# Nanobody mutants against a Paenibacillus GNAT family N-acetyltransferase

The target is a GNAT family N-acetyltransferase from Paenibacillus.

Target sequence: MRINEIFDSTPLMETSRLLLRKLSVEDAEEYFSLASNPLAAKHTIWNAHITIEDSISYLSGLQAKMDHGQAFHWGIIDKATGTFIGRVGFIHFDTLHRLSEVGFALHCDWWGQGIMSEAALPMIRYGFEELGLNRIEGRCNADNLASERVLLKIGMTFEGILRRQLKIKDEFIDQKMYAILNSDFNELQDGALGRIKGI

Starting nanobody, numbered sequentially along the chain: QVQLVESGGGLVQAGGSLRLSCAASGSIISVNWMGWYRQAPGKQRELVATIEKKGRTAYADSVKGRFTISRDNAKNTVYLQMNSLKPEDTAVYYCRHISIVDGIVFDYWGQGTQVTVSS

Here is the predicted structure of the unmutated complex.
């Protein structure tokens, strides 16, 4: 696996609407705007941020993981406004089994516009093509329909319910497990090119 | 009528430095972000450096630590300082500006400047 050789740099990526660049502690002010909204924290293990210092601390923790090759996190920049609007990333790795999990958050003003699925696809491609992953997982609270829709849109397959897997806001919550395999991703790319008559 | 004009390209030996400039002709009221791209012969155009509205910079892995993007808003100019140049940096370099005026997105590209790095 080439994770350690590539990981230190978290590649710059672009979509039609978005720039994806390495998440930084310098994003704390904009991240606070996202994380201070109670709706953004509703389904998460973290509580809504009360002060900018909460956001600095959170981003510093992510930076430390990235510095040690334990995570890859991108800040999502809306090109039209030039503003930081969210994050997407690989929240941990199992290098022996070539496995990772996606995590994401988006400012609520940008929900419902297909932004997160647009941001996640180039990251998933990077995970398979450059990091050599075999499997990328996604989890969501069983009642988090918006996150589930993102997982479906990026081509993940439902694998089951992990009963009461996570403690969130002092309750044990069922998690829906989704995954996409490298082989699934290759078929999706072939399907995306399927409108071009065969080779 | 805004045109972006790149300058500062040329031939340089490996290990050398160049500074690219991208000047806007005409009036650009607000720049949301700026970027430098490059295209080597037979390759896809790739983004190499960006600078956001608030000044946050980001770089492609292949140039990180060697290239520095900056801007001078009074001159409507963006720069790319390229140090420790390698033969693989040989490409046509393009600048790009995105701005919003009255809710309309304007996406400007320069014509390109050739950078050639000899070994």
């Amino acid at each position: 696996m080439r994770i350690n050789e590539i990981f230190d740099s978290t590649p710059l990526m672009e979509t039609s609407r978005l720039l994806l660049r390495k998440l930084s502690v310098e994003d704390a002010e904009e991240y606070f705007s996202l994380a201070s909204n109670p709706l953004a924290a509703k389904h998460t293990i973290w509580n809504a941020h009360i002060t900018i210092e909460d956001s600095i601390s959170y981003l510093s923790g992510l930076q430390a993981k990235m510095d040690h090759g334990q995570a890859f996190h991108w800040g999502i920049i809306d090109k039209a406004t030039g503003t930081f609007i969210g994050r997407v990333g690989f929240i941990h790795f199992d290098t022996l089994h070539r496995l990772s999990e996606v995590g994401f958050a988006l400012h609520c003003d940008w929900w419902g516009q297909g932004i997160m699925s647009e941001a996640a696809l180039p990251m998933i491609r990077y995970g398979f093509e450059e990091l050599g992953l075999n499997r990328i997982e996604g989890r969501c609270n069983a009642d988090n329909l918006a996150s589930e829709r993102v997982l479906l849109k990026i081509g993940m397959t439902f694998e089951g319910i992990l009963r009461r897997q996570l403690k969130i806001k002092d309750e044990f919550i069922d998690q829906k497990m989704y995954a996409i395999l490298n082989s699934d991703f290759n078929e999706l790319q072939d399907g995306a090119l399927g409108r071009i008559k065969g080779i | 009528q805004v045109q972006l004009v790149e300058s500062g390209g040329g031939l340089v030996q490996a290990g050398g430095s160049l500074r690219l400039s991208c000047a806007a002709s005409g009036s650009i009221i607000s720049v949301n972000w700026m970027g430098w791209y490059r295209q080597a012969p037979g390759k896809q155009r790739e983004l190499v450096a960006t600078i956001e509205k608030k000044g946050r910079t980001a770089y492609a892995d292949s140039v990180k630590g060697r290239f520095t993007i900056s801007r001078d808003n009074a001159k409507n100019t963006v720069y790319l300082q390229m140090n420790s140049l390698k033969p693989e940096d040989t490409a046509v370099y393009y600048c790009r500006h995105i701005s919003i005026v009255d809710g309309i997105v304007f996406d400007y590209w320069g014509q390109g400047t050739q950078v050639t790095v000899s070994s």

All structures and effects on binding described here are computed, not measured.

## A to S at position 58

Changing A to S at position 58, in CDR2, is predicted to improve binding. The alanine lies against target R21, whereas the serine rests on target L12, and binder N32 gains contact with target A80. A small side chain seems to fit here, though no hydrogen bond explains the gain. This mutant becomes the parent, the best design so far, on which further edits are made.

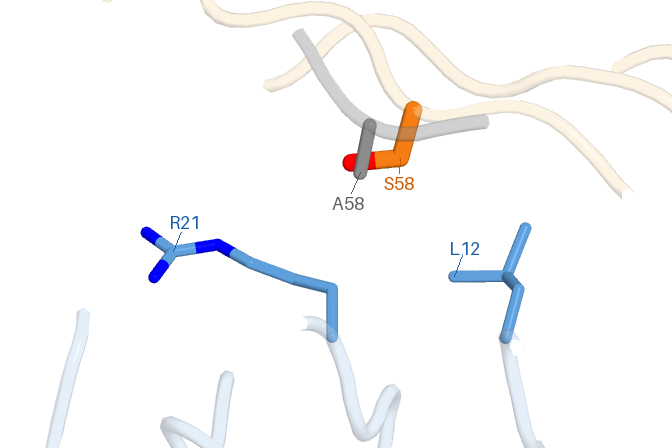
A to S at position 58 near target L12 and R21, with the old side chain gray, the new one orange and target residues blue. The close-ups each come from a single predicted structure, whose polar contacts are dashed; only those that persist from model to model count as bonds in the text.

## I to L at position 98

With I to L at position 98, in CDR3, the nanobody is much less likely to bind, by the model. The isoleucine lies against target K79, and the mutant has no reliable placement. Leucine is just as hydrophobic, so shape may be what matters. The parent stays.

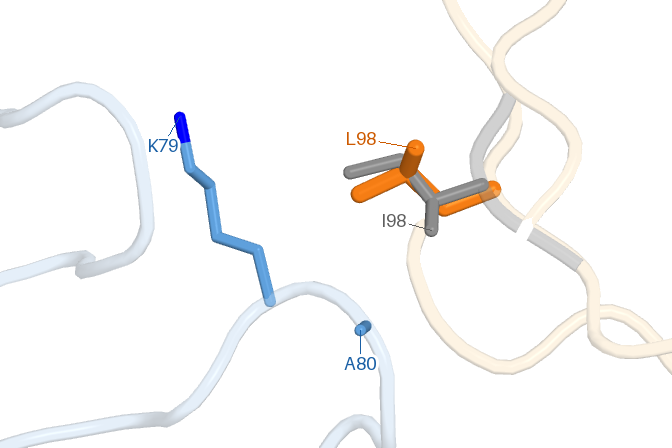
I to L at position 98, with target K79 and A80.

## K to L at position 53

The edit K to L at position 53, in CDR2, is computed to be unfavorable and is dropped. The lysine only grazes target T81 and G82, yet leucine leaves the binding mode uncertain. Such light contacts do not explain the loss.

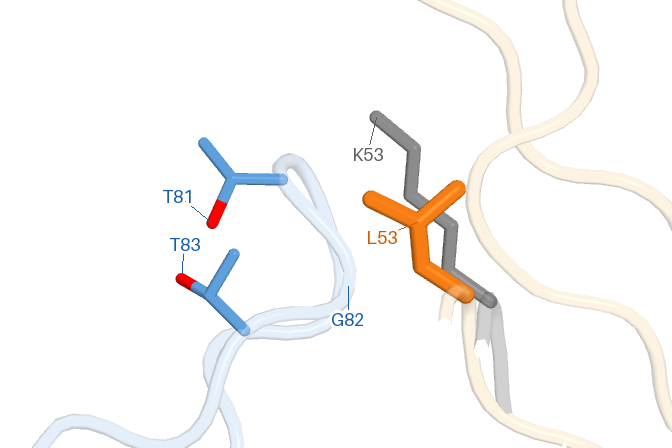
K to L at position 53, with target T81, G82 and T83.

## K to G at position 53

A mutant with K to G at position 53 is predicted to bind far worse. The light contact with target T81 and G82 gives way to an unresolved interface. Glycine may loosen CDR2, but leucine also fares poorly, suggesting that lysine's length or charge contributes. K53 stays.

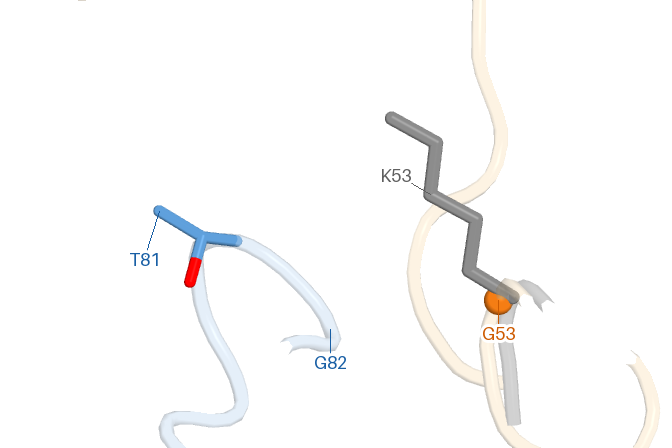
K to G at position 53, with target T81 and G82.

## I to W at position 98

Replacing I with W at position 98 is computed to be strongly unfavorable, and no dependable complex emerges. The indole ring may be too bulky for the space isoleucine fills beside target K79. The parent keeps I98.

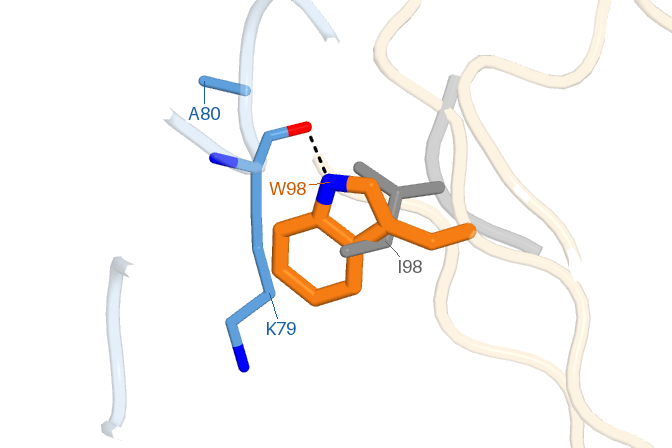
I to W at position 98, with target K79 and A80.

## E to K at position 52

By the model, E to K at position 52, in CDR2, makes binding much less likely. The glutamate forms a salt bridge with target R21 and touches target I77, while the mutant cannot be placed with confidence. Lysine would probably turn that attraction into repulsion, and E52 is retained.

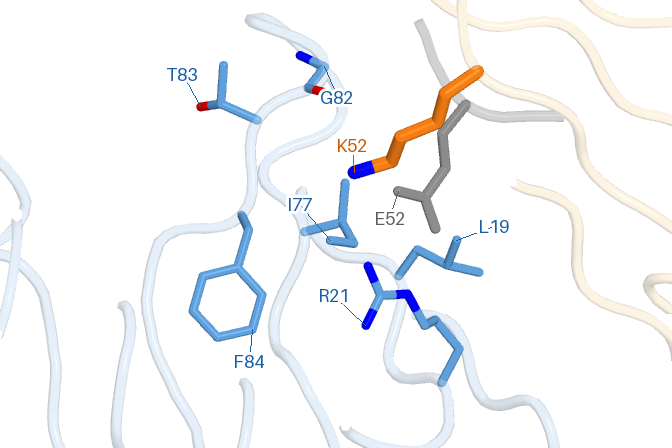
E to K at position 52, overlaid on the parent's pose, with target residues including L19, R21 and I77.

## N to F at position 32

The mutant with N to F at position 32, in CDR1, is predicted to bind much worse and is set aside. The asparagine hydrogen-bonds to the backbone of target A80 and nestles against A80 and T81. A phenyl ring cannot make that bond and may crowd this target loop, which could explain why no clear pose results.

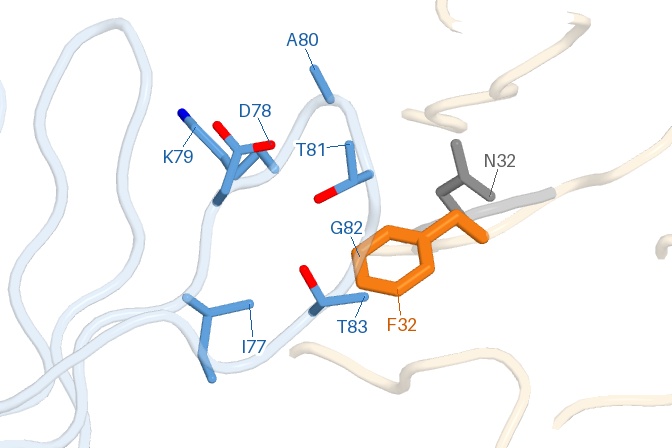
N to F at position 32, overlaid on the parent's pose, with target residues including K79, A80 and T81.

## S to Y at position 58

Changing S to Y at position 58 is computed to be highly unfavorable. Serine sits against target L12, but tyrosine yields no trustworthy arrangement. A site that accepts alanine and serine probably lacks room for a ring, and S58 remains.

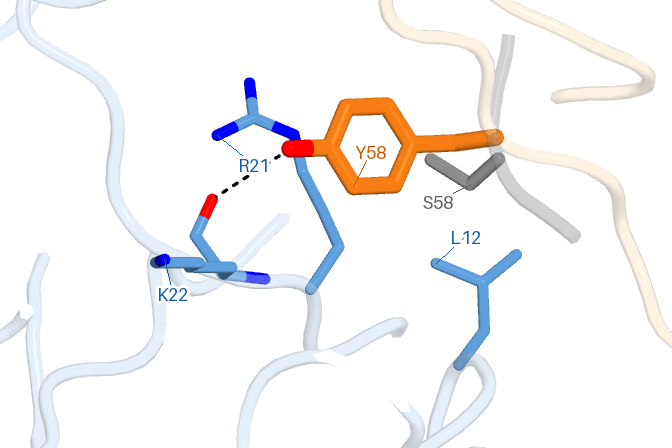
S to Y at position 58, with target L12, R21 and K22.

## E to Y at position 52

With E to Y at position 52, predicted binding is far worse and the docking is uncertain. Tyrosine, like lysine, cannot form the salt bridge to target R21. Together these mutants suggest that the negative charge matters, so the parent is unchanged.

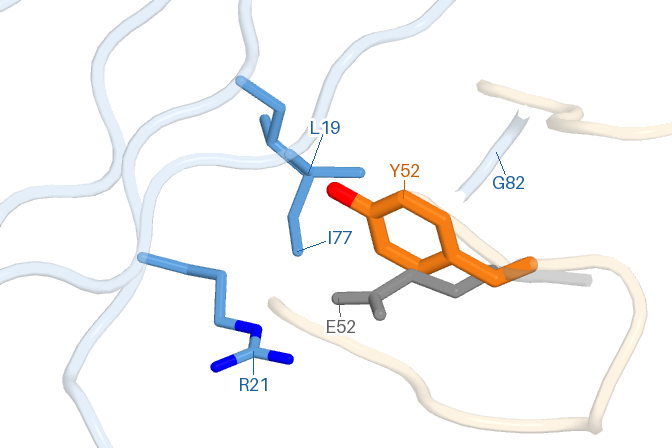
E to Y at position 52, overlaid on the parent's pose, with target L19, R21, I77 and G82.

## R to Q at position 56

The edit R to Q at position 56, in CDR2, leaves the nanobody much less likely to bind, by the model. The arginine forms salt bridges with target E26 and D27 and a hydrogen bond with target S24, although it also presses against the like-charged target R21. The mutant has no settled pose, perhaps because nothing in this parent compensates for the lost bridges. The edit is discarded.

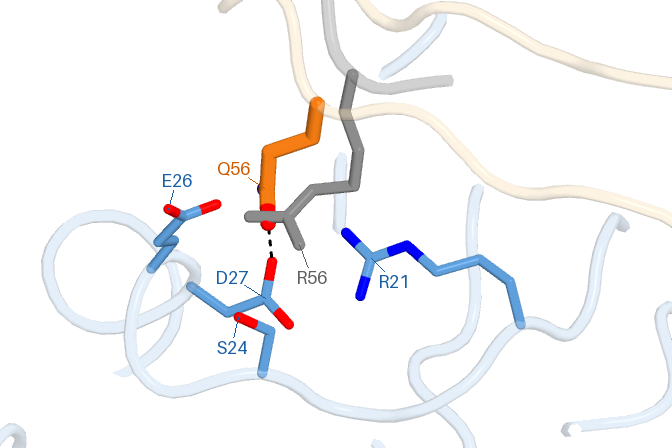
R to Q at position 56, with target R21, S24, E26 and D27.

## Y to T at position 59

A mutant with Y to T at position 59, in CDR2, is predicted to bind far better and becomes the parent. Both residues merely brush target L12. Elsewhere, binder K53 gains a backbone-to-backbone hydrogen bond with target G82, and binder D61 loses contact with target S9. The effect may be indirect, with threonine, which favors strands, helping CDR2 settle against the target.

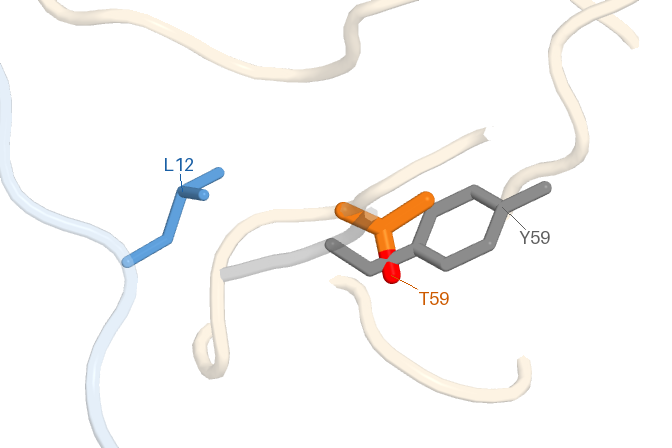
Y to T at position 59, with target L12.

## W to F at position 33

Replacing W with F at position 33, in CDR1, is computed to be favorable and is carried forward. Tryptophan contacts target K79, while phenylalanine reaches both K79 and target L19, which binder E52 now also touches. The smaller ring may seat better on this nonpolar patch. That apparently outweighs losing the bond from binder K53 to target G82 and the salt bridge from binder R56 to target E26.

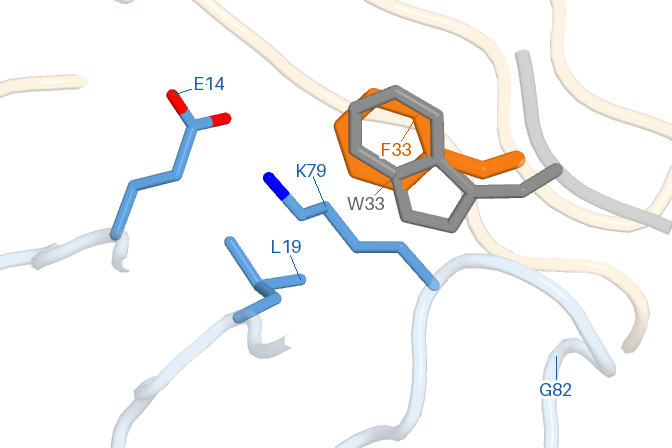
W to F at position 33, with target E14, L19, K79 and G82.

## S to A at position 99

The edit S to A at position 99, in CDR3, leaves predicted binding about the same. Neither residue makes lasting contact with the target, which fits the neutral result, although binder R56 loses its hydrogen bond to target S24. The parent keeps serine.

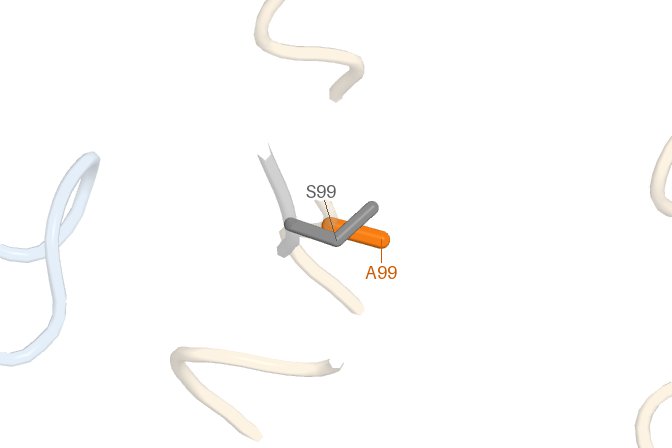
S to A at position 99, with no target residue close enough to draw.

## V to P at position 31, R to T at position 56, I to L at position 100 and V to T at position 105

This mutant combines V to P at position 31, R to T at position 56, I to L at position 100 and V to T at position 105. It is more likely to bind, by the model, and becomes the parent.

Position 31, in CDR1, makes no stable target contact before or after. In CDR3, L100 only skims target A80 and T81, where isoleucine sat firmly, and T105 keeps valine's contact with A80. T56 gives up arginine's salt bridge to target D27 and its hydrogen bonds to target S24 and the K22 backbone. It touches target R21 only lightly, and no longer places a positive charge beside it.

Binder K53 regains its backbone bond with target G82, and binder K54 gains a hydrogen bond to the target E26 backbone. Contacts lapse between binder N32 and target A80, binder L47 and target E14, and binder E52 and target L19. No single edit can be credited, but R56 is evidently replaceable in this setting, despite the earlier result with glutamine.

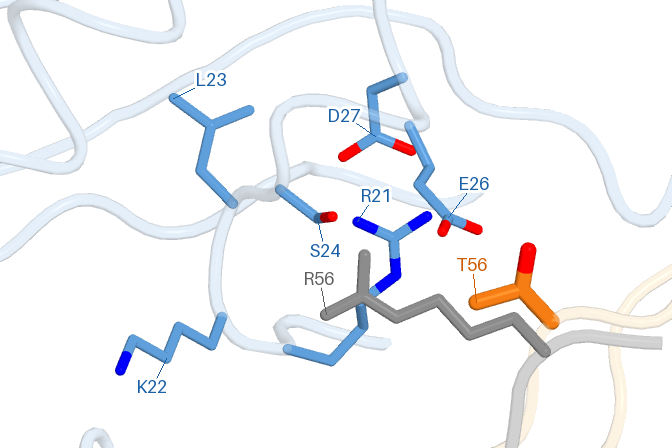
R to T at position 56, with target residues including R21, K22, S24 and D27.

## I to M at position 98

Changing I to M at position 98 is computed to be roughly neutral and is not adopted. Methionine preserves the contact with target K79, and binder N32 regains contact with target A80. Its flexible chain may adapt where leucine and tryptophan do not, although those were tried in an earlier parent.

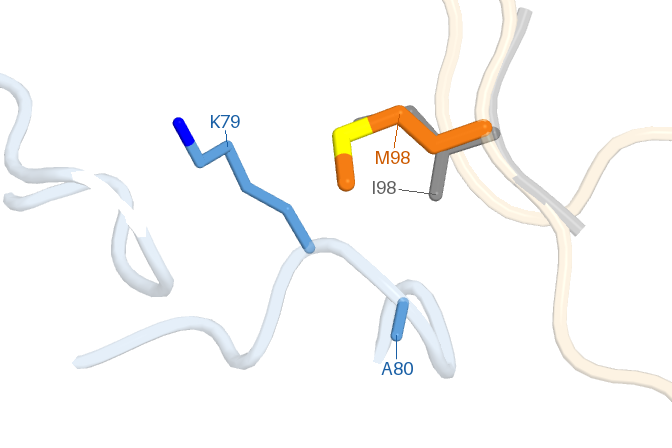
I to M at position 98, with target K79 and A80.

## S to K at position 58

With S to K at position 58, the nanobody is predicted to bind far worse, and the parent stands. Serine's contact with target L12 gives way to an ill-defined complex. As with tyrosine, size is a likely cause, and lysine would also bring a positive charge near target R21.

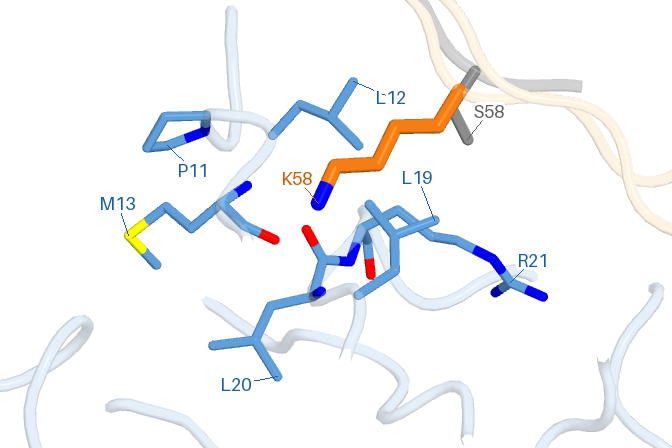
S to K at position 58, overlaid on the parent's pose, with target residues including L12, L19 and R21.

## What the predictions favor

The best design carries P31, F33, T56, S58, T59, L100 and T105. It is predicted to bind far better than the starting nanobody, with a confidently modelled interface.

Final sequence: QVQLVESGGGLVQAGGSLRLSCAASGSIISPNFMGWYRQAPGKQRELVATIEKKGTTSTADSVKGRFTISRDNAKNTVYLQMNSLKPEDTAVYYCRHISLVDGITFDYWGQGTQVTVSS

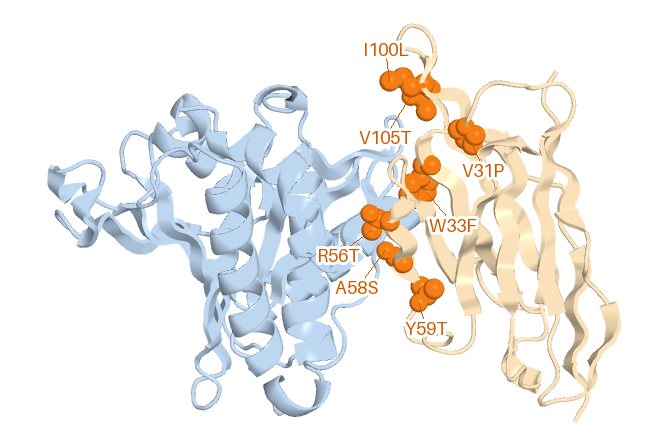
The final complex, with the target pale blue, the binder pale orange and side chains that differ from the start as orange spheres.

The predictions favor complementary charges around a nonpolar patch. Binder E52 pairs with target R21, and binder N32 hydrogen-bonds to the target A80 backbone, so these positions appear to need an acid and a compact polar group, respectively. Binder K54 pairs with target helix residues D27 and E30, while binder R96 and Y37 engage target E14, though these three binder positions are untested.

Against the target's L19 and K79, the model prefers phenylalanine to tryptophan at binder position 33, with isoleucine or methionine at 98 beside K79. It favors a small residue at 58 against target L12, threonine over tyrosine at 59, and lysine at 53, whose backbone bonds to target G82.

The computed results argue against removing the acid at 52, adding bulk at 32 or 58, and using leucine or tryptophan at 98 or leucine or glycine at 53. Position 56 calls for caution, since glutamine alone is strongly disfavored and threonine is supported only alongside other edits.